Mutations at the interface of a minibinder and a Bacillus cereus immunoglobulin-like domain

A surface of strands and loops, rich in lysines, small polar side chains and exposed backbone, poses a chemical problem for a helical binder: it must bury nonpolar area without leaving polar groups unpaired. The target here was such a surface on an immunoglobulin-like domain-containing protein from Bacillus cereus, and the binder was an 88-residue minibinder. All structures and binding outcomes below were computed, and none came from experiment.

Target sequence: EVVASKGTQELKRVTVNVKESEEPNYILTAKDYTIGDLYIEGEYDPIATKVVLYVEGVAVKNSSLNPTDYTYQVAAESHVTNKNQKVEVVASKGTQELKRITVNVK

Starting binder: SEEEFAAAMEALDQIVDRLRQLYPRLEAIKANPGAANAQQQIQQLKQQAQQLRQETKQQVRKNPSIEFDAENIFPMINNLIDQLDKLA

Modelled complex:
Amino acid sequence: EVVASKGTQELKRVTVNVKESEEPNYILTAKDYTIGDLYIEGEYDPIATKVVLYVEGVAVKNSSLNPTDYTYQVAAESHVTNKNQKVEVVASKGTQELKRITVNVK
Amino acid sequence: SEEEFAAAMEALDQIVDRLRQLYPRLEAIKANPGAANAQQQIQQLKQQAQQLRQETKQQVRKNPSIEFDAENIFPMINNLIDQLDKLA
Repeated sequence: EVVASKGTQELKRVTVNVKESEEPNYILTAKDYTIGDLYIEGEYDPIATKVVLYVEGVAVKNSSLNPTDYTYQVAAESHVTNKNQKVEVVASKGTQELKRITVNVK
Repeated sequence: SEEEFAAAMEALDQIVDRLRQLYPRLEAIKANPGAANAQQQIQQLKQQAQQLRQETKQQVRKNPSIEFDAENIFPMINNLIDQLDKLA
């Protein structure tokens, strides 16, 4: 759906507001994580193909996904070791980030 | 390149989608394990899961930068095969 017109170095564009989708509020949850537990667990949206654990802004571990009930587990014990760490999980598809949430660590 | 990375990530998505489609078939076998064709279906599913494992390895070999992103596929395949082995 590309309409392009071209002059010398200037583009005039008649914008057709065709958006296949607004970004919906994708499902992504995380149970509170207690330091010492093996996994962070939660639910993910069926659209997502990955759920990745980030600690201090760095991707550290990819999740095991259950495709029957759309839950995930990500090994967290060696990565989340104190309550002051910024802990997030991120659901994505391909290179597109769908949703990012903070995990409450206790 | 960014284009090669994006295409590789799309290929991983397609593998995940195909793997997801095997799970309802696993559940159907679990629901009727005495069906006449259950053992054939188990072996067919195992073969398909193993093919997906090999395709994933090939994608990572072709594009090592996606290794982390492919990491979740192997546990899903292992889980499926383990369940099928218990049913066989």

In the starting model, binder helix 1 ran past target T49 and the loops carrying P46, P67 and G94, while helix 3 met the strand residues around target K50 and N62. Every mutation was made in the binder, and each step was built on and compared with the running best, initially the starting design.

Step 1 combined E27Q with F68Y and underperformed by a wide margin in silico. Binder E27 had only grazed target T68, whereas binder F68 had lain against target V52, A59, V60, K61 and N62, with a backbone hydrogen bond to N62. The variant could not be placed reliably. A tyrosine hydroxyl may be hard to accommodate on that largely nonpolar patch, but the two mutations were not separated.

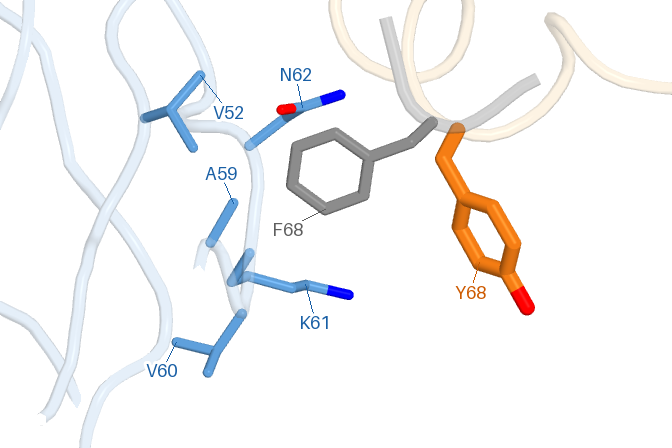
F68Y beside target V52, A59, V60, K61 and N62, with the old side chain in gray, the new one in orange and target residues in blue. Only one of the repeated predictions is pictured each time, with dashes for its possible hydrogen bonds; the text goes by what most predictions agree on, which may be fewer bonds.

In step 2, D69V was predicted to be strongly deleterious. Binder D69 had rested against target K50 and hydrogen-bonded through its backbone to target N62, and with valine the binding mode became uncertain. Loss of a negative charge near the lysine is a plausible cause, as is valine's poorer fit to a helix.

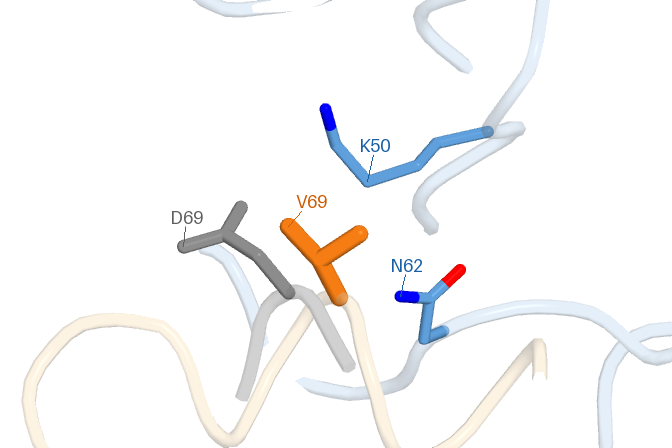
D69V, laid onto the earlier design's pose, with target K50 and N62.

With N72Y and M76S in step 3, the modelled interaction got much weaker. Binder N72 had hydrogen-bonded to the backbone of target T49 and contacted target N62, while binder M76 had covered target P67. No dependable complex emerged. The large ring may have crowded the interface, or the short serine may have left the proline exposed.

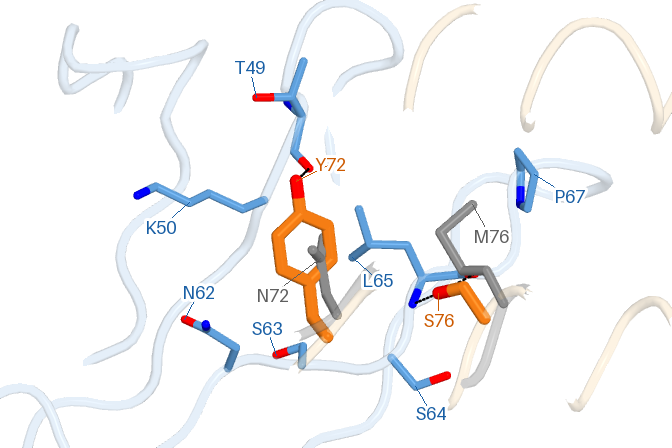
N72Y and M76S with target T49, K50, N62, S63, S64, L65 and P67.

Step 4, Y23G with F68T, was far inferior by the score. It removed the aromatic rings that had met target P67 and the patch around target V52, respectively, and left the binder without a well-defined position. Both mutations gave up nonpolar surface, and glycine can also loosen a helix, so either could have been responsible.

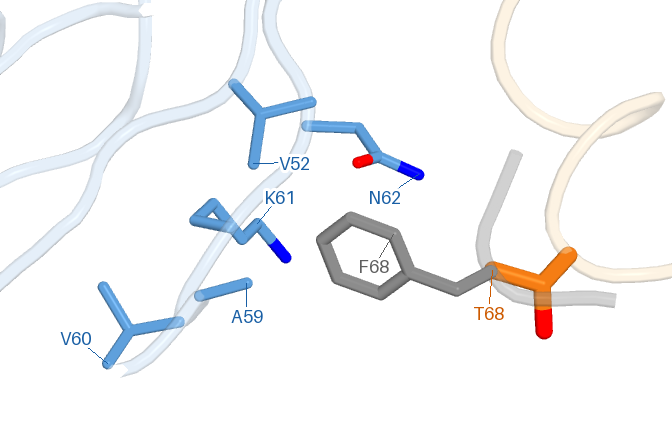
F68T with target V52, A59, V60, K61 and N62.

The D69P variant of step 5 was expected to be a much weaker binder. The aspartate's contacts with target K50 and N62 gave way to an unresolved arrangement. Proline, like valine, removed the charge, and it also constrains the backbone and lacks an amide hydrogen, probably a poor match for a position that bonded through its main chain.

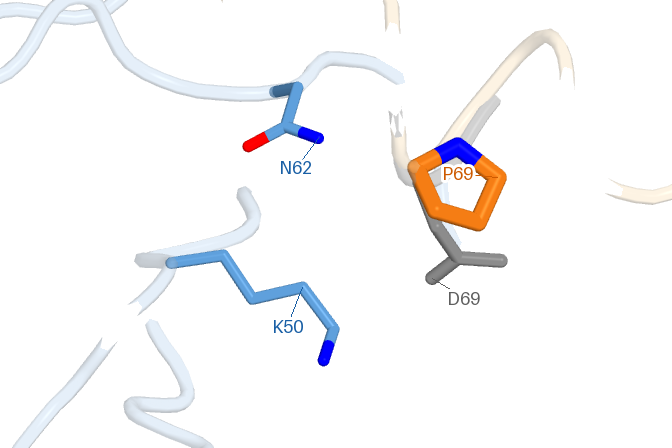
D69P with target K50 and N62.

Step 6 introduced N72L alone, which underperformed heavily in silico. Leucine contacted target K50 and L65 in place of the asparagine's hydrogen bond to the T49 backbone and its contact with N62. Nearby, binder D69 lost its backbone bond to target N62, and binder E71 lost both its salt bridge to target K61 and its contact with N62. These losses suggest that leucine made room for itself by displacing helix 3.

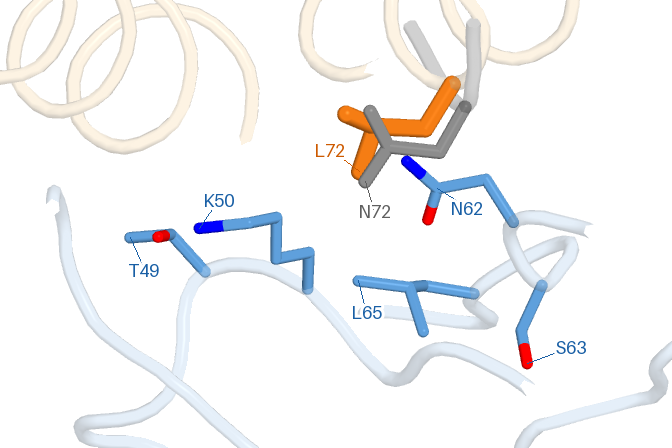
N72L with target T49, K50, N62, S63 and L65.

Y23I, in step 7, made the modelled interaction far weaker. Isoleucine still reached target P67, as tyrosine had, but binder R20 no longer did. Aromatic rings stack well against proline, and the flat tyrosine may also have helped position the arginine in a way that a branched aliphatic group could not.

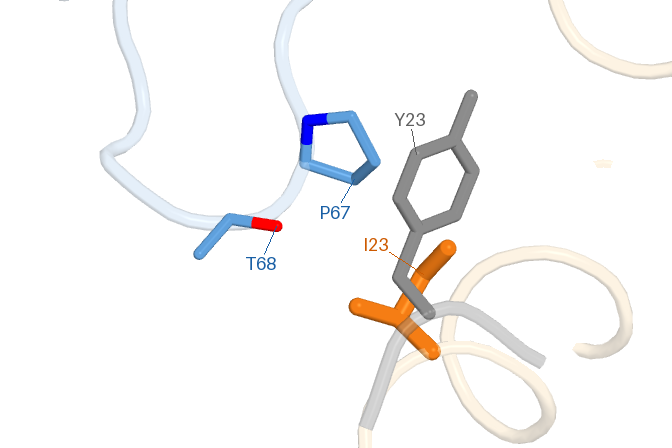
Y23I with target P67 and T68.

Step 8 paired A6H with F68Y and was predicted to be highly deleterious. Binder A6 had been in marginal contact with target T95, and F68 had occupied the patch between target V52 and N62. The variant's placement was unreliable. A second poor result with F68Y added to the suspicion about its hydroxyl, although the bulkier histidine could also have interfered.

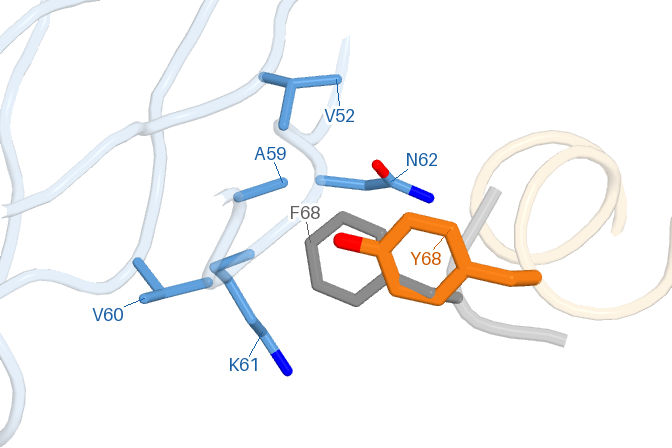
F68Y with target V52, A59, V60, K61 and N62.

In step 9, E71Y proved markedly inferior by the score. Glutamate had formed a salt bridge with target K61 and contacted target N62, whereas tyrosine only brushed N62. Binder P75 gained a contact with target S64. The ring may have shifted the helix unfavorably, but the contacts did not show whether its bulk or the missing charge mattered.

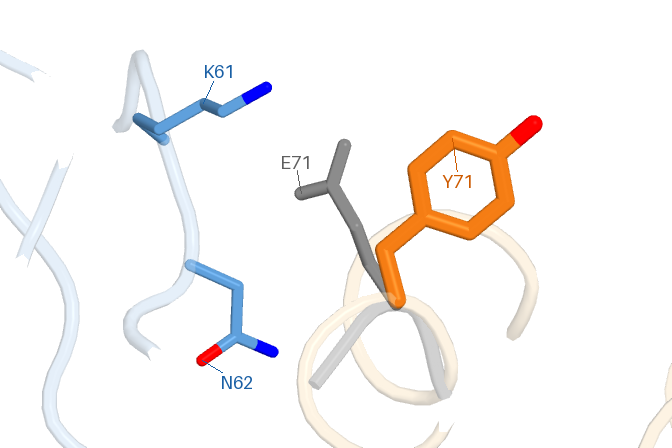
E71Y with target K61 and N62.

A6L and E71I together, in step 10, gave a design expected to bind much more weakly. They put larger or more hydrophobic side chains where alanine had skimmed target T95 and glutamate had paired with target K61. With no trustworthy model of the complex, the effect could not be assigned to either position.

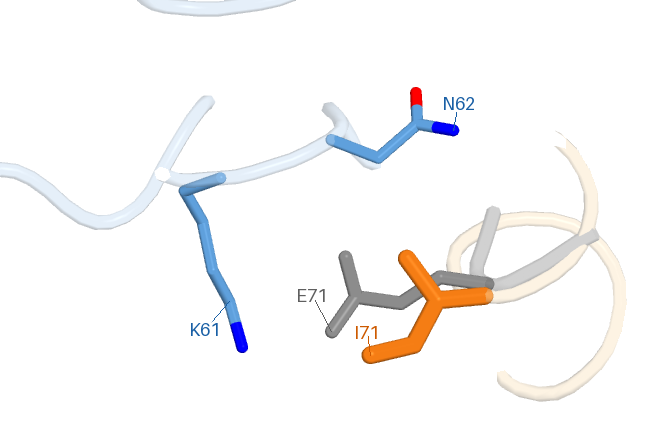
E71I, laid onto the earlier design's pose, with target K61 and N62.

Step 11 joined M9S to F68Y and fell far short of the running best in silico. Binder M9 had lain across target G94 and T95, a loop surface that serine is probably too short to cover, and the binder's position again became uncertain. F68Y had now fared badly with three different partners, which implicated it without isolating it.

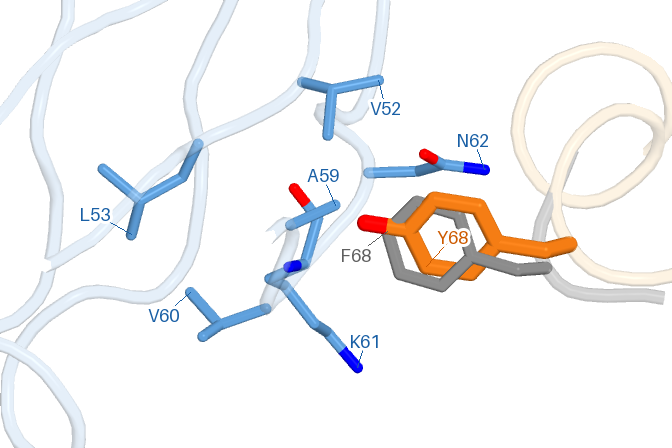
F68Y with target V52, L53, A59, V60, K61 and N62.

V16N, in step 12, was predicted to be deleterious, though less severely. Asparagine kept the valine's contact with target T49 and added a hydrogen bond to that residue's backbone. The new bond apparently did not repay the cost of taking an amide out of water and giving up a nonpolar contact with the threonine.

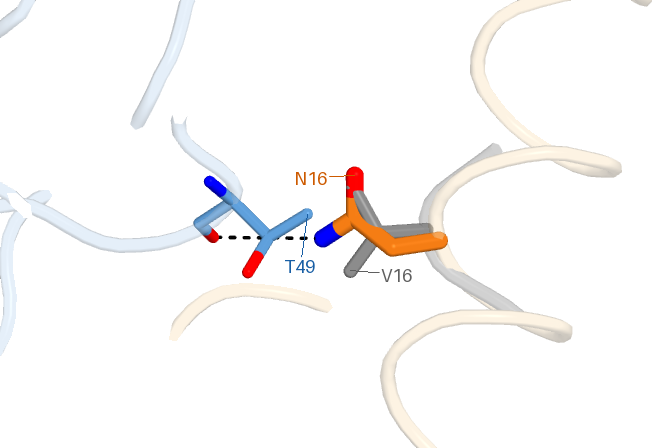
V16N with target T49.

The modelled interaction got much weaker with R20L in step 13. Binder R20 had hydrogen-bonded to the backbone of target P46 and A48 while lying against target P67, and its replacement left no credible docking arrangement. Leucine has neither the reach nor the hydrogen-bond donors to engage those loop carbonyls, which likely accounts for the result.

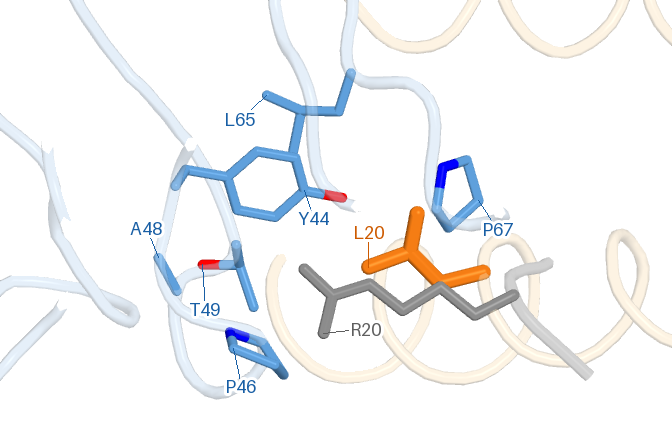
R20L with target Y44, P46, A48, T49, L65 and P67.

Step 14, D13N with N72L, was also far inferior by the score. Binder D13 had hydrogen-bonded to target T49 and the G94 backbone and had touched target K93, while N72 had bonded to the T49 backbone. The variant had no settled binding mode. Because N72L was already damaging alone, this step said little about the charge at position 13.

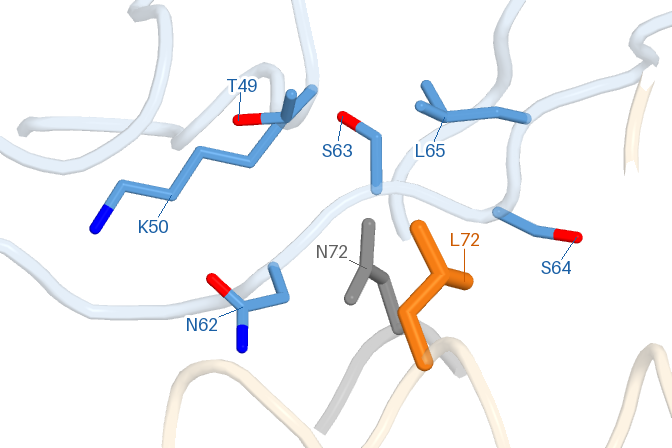
N72L with target T49, K50, N62, S63, S64 and L65.

In step 15, D17R and D69N were predicted to be strongly deleterious, and the complex could not be modelled with confidence. Binder D17 had lain at the fringe of target T49 and K93, and D69 against target K50. Both mutations made the binder more positive near a lysine. That fits an electrostatic reading of D69V and D69P, although D69N was not tested alone.

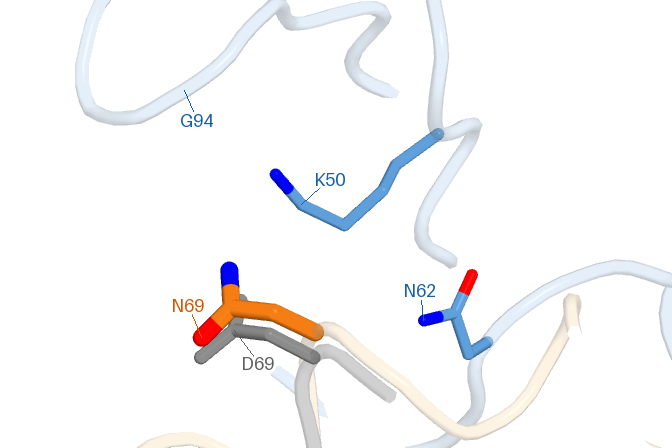
D69N, laid onto the earlier design's pose, with target K50, N62 and G94.

Step 16 combined E71T with I81E and outperformed the running best in silico, so both were carried forward. Threonine gave up the salt bridge to target K61 and kept only a light touch on target N62. Binder position 81 had no persistent target contact before or after. The contacts did not explain the gain, and neither mutation could be credited alone. The salt bridge was evidently dispensable in this combination, suggesting that the trouble with tyrosine or isoleucine at 71 went beyond lost charge.

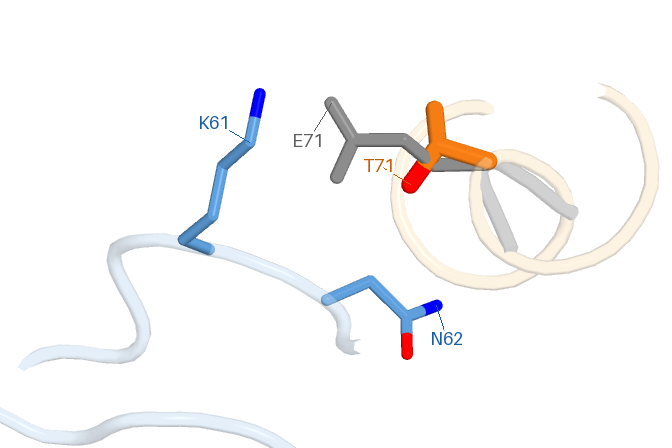
E71T with target K61 and N62.

R20G, made on this new background in step 17, was expected to give a far weaker binder and was not kept. Glycine removed the side chain that had bonded to target P46 and A48 and contacted P67, and the model lost a definite orientation. Together with R20L, this pointed to the arginine's long reach and hydrogen bonds as an anchor.

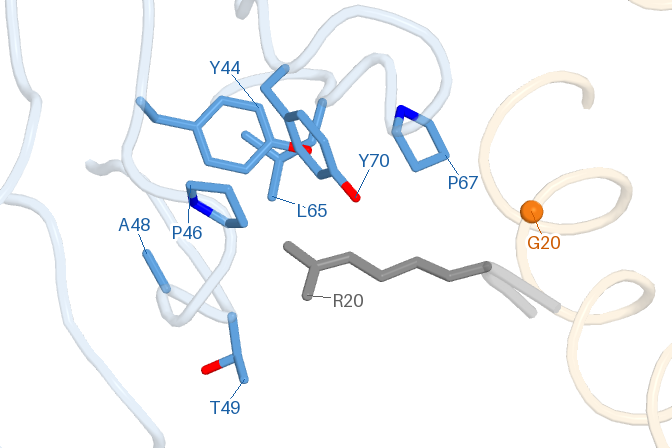
R20G with target Y44, P46, A48, T49, L65, P67 and Y70.

In step 18, N72G was predicted to be beneficial and joined the running best. Glycine surrendered the hydrogen bond to the target T49 backbone and made only faint contact with target N62 and S63. Given the poor results with leucine and with the tyrosine-containing pair, space appeared to matter more here than the bond. Removing the side chain may have let helix 3 settle more comfortably against the strand.

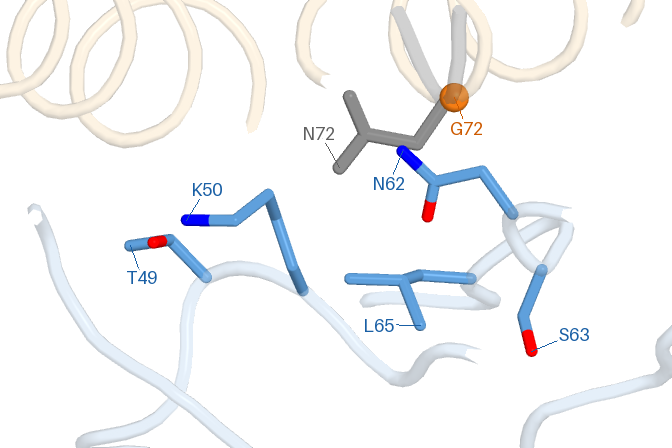
N72G with target T49, K50, N62, S63 and L65.

Step 19, P75A with N79S, was superior by the score, and both mutations were retained. Alanine sat against target S64, which proline had only grazed, and serine came lightly into contact with S64 where asparagine had made no lasting contact. On helix 1, binder E27 gained a hydrogen bond to target T68. Replacing a proline may have relaxed helix 3 and adjusted the overall fit, but the two contributions were not separated.

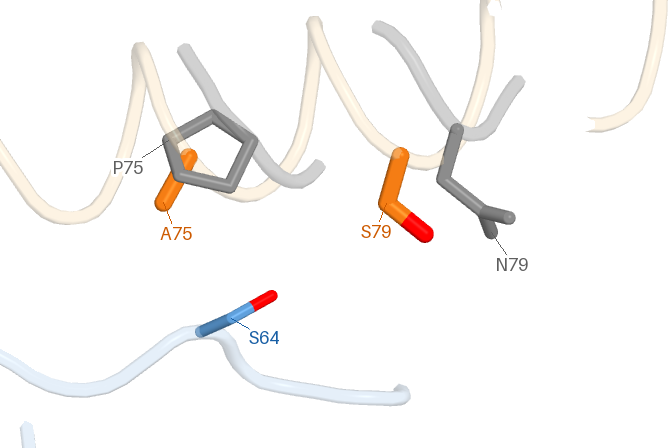
P75A and N79S with target S64.

This design, carrying E71T, N72G, P75A, N79S and I81E, was the best overall. It was far superior to the start by the score, and its interface was predicted with confidence.

Final binder: SEEEFAAAMEALDQIVDRLRQLYPRLEAIKANPGAANAQQQIQQLKQQAQQLRQETKQQVRKNPSIEFDATGIFAMINSLEDQLDKLA

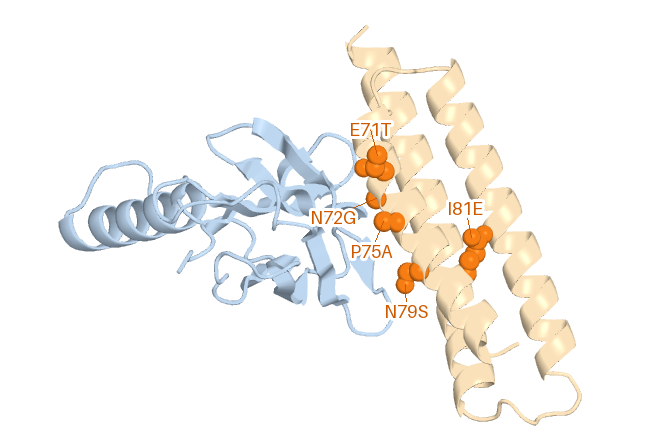
The whole final complex, with the target in pale blue, the binder in pale orange and side chains that differ from the start as orange spheres.

On helix 1, the predictions favored a binder with arginine at 20 for the backbone of target P46 and A48, an aromatic ring at 23 against target P67, and a nonpolar side chain at 16 against target T49. The final model also placed binder F5 and M9 on the target loop around T95, D13 in hydrogen bonds with target T49 and G94 and a salt bridge with K93, and E27 in a hydrogen bond with target T68. None of those four positions was mutated alone.

On helix 3, the predictions favored keeping phenylalanine at 68 on the target patch around V52, aspartate at 69 beside target K50 and N62, and methionine at 76 against target L65 and P67, although the evidence for 68 and 76 came from paired mutations. Facing target N62 to S64, they favored small residues: glycine at 72 most clearly and, as members of pairs, threonine at 71, alanine at 75 and serine at 79. They disfavored bulk at 71 or 72, loss of the arginine at 20 or the aspartate at 69, and trading the nonpolar contact at 16 for a hydrogen bond.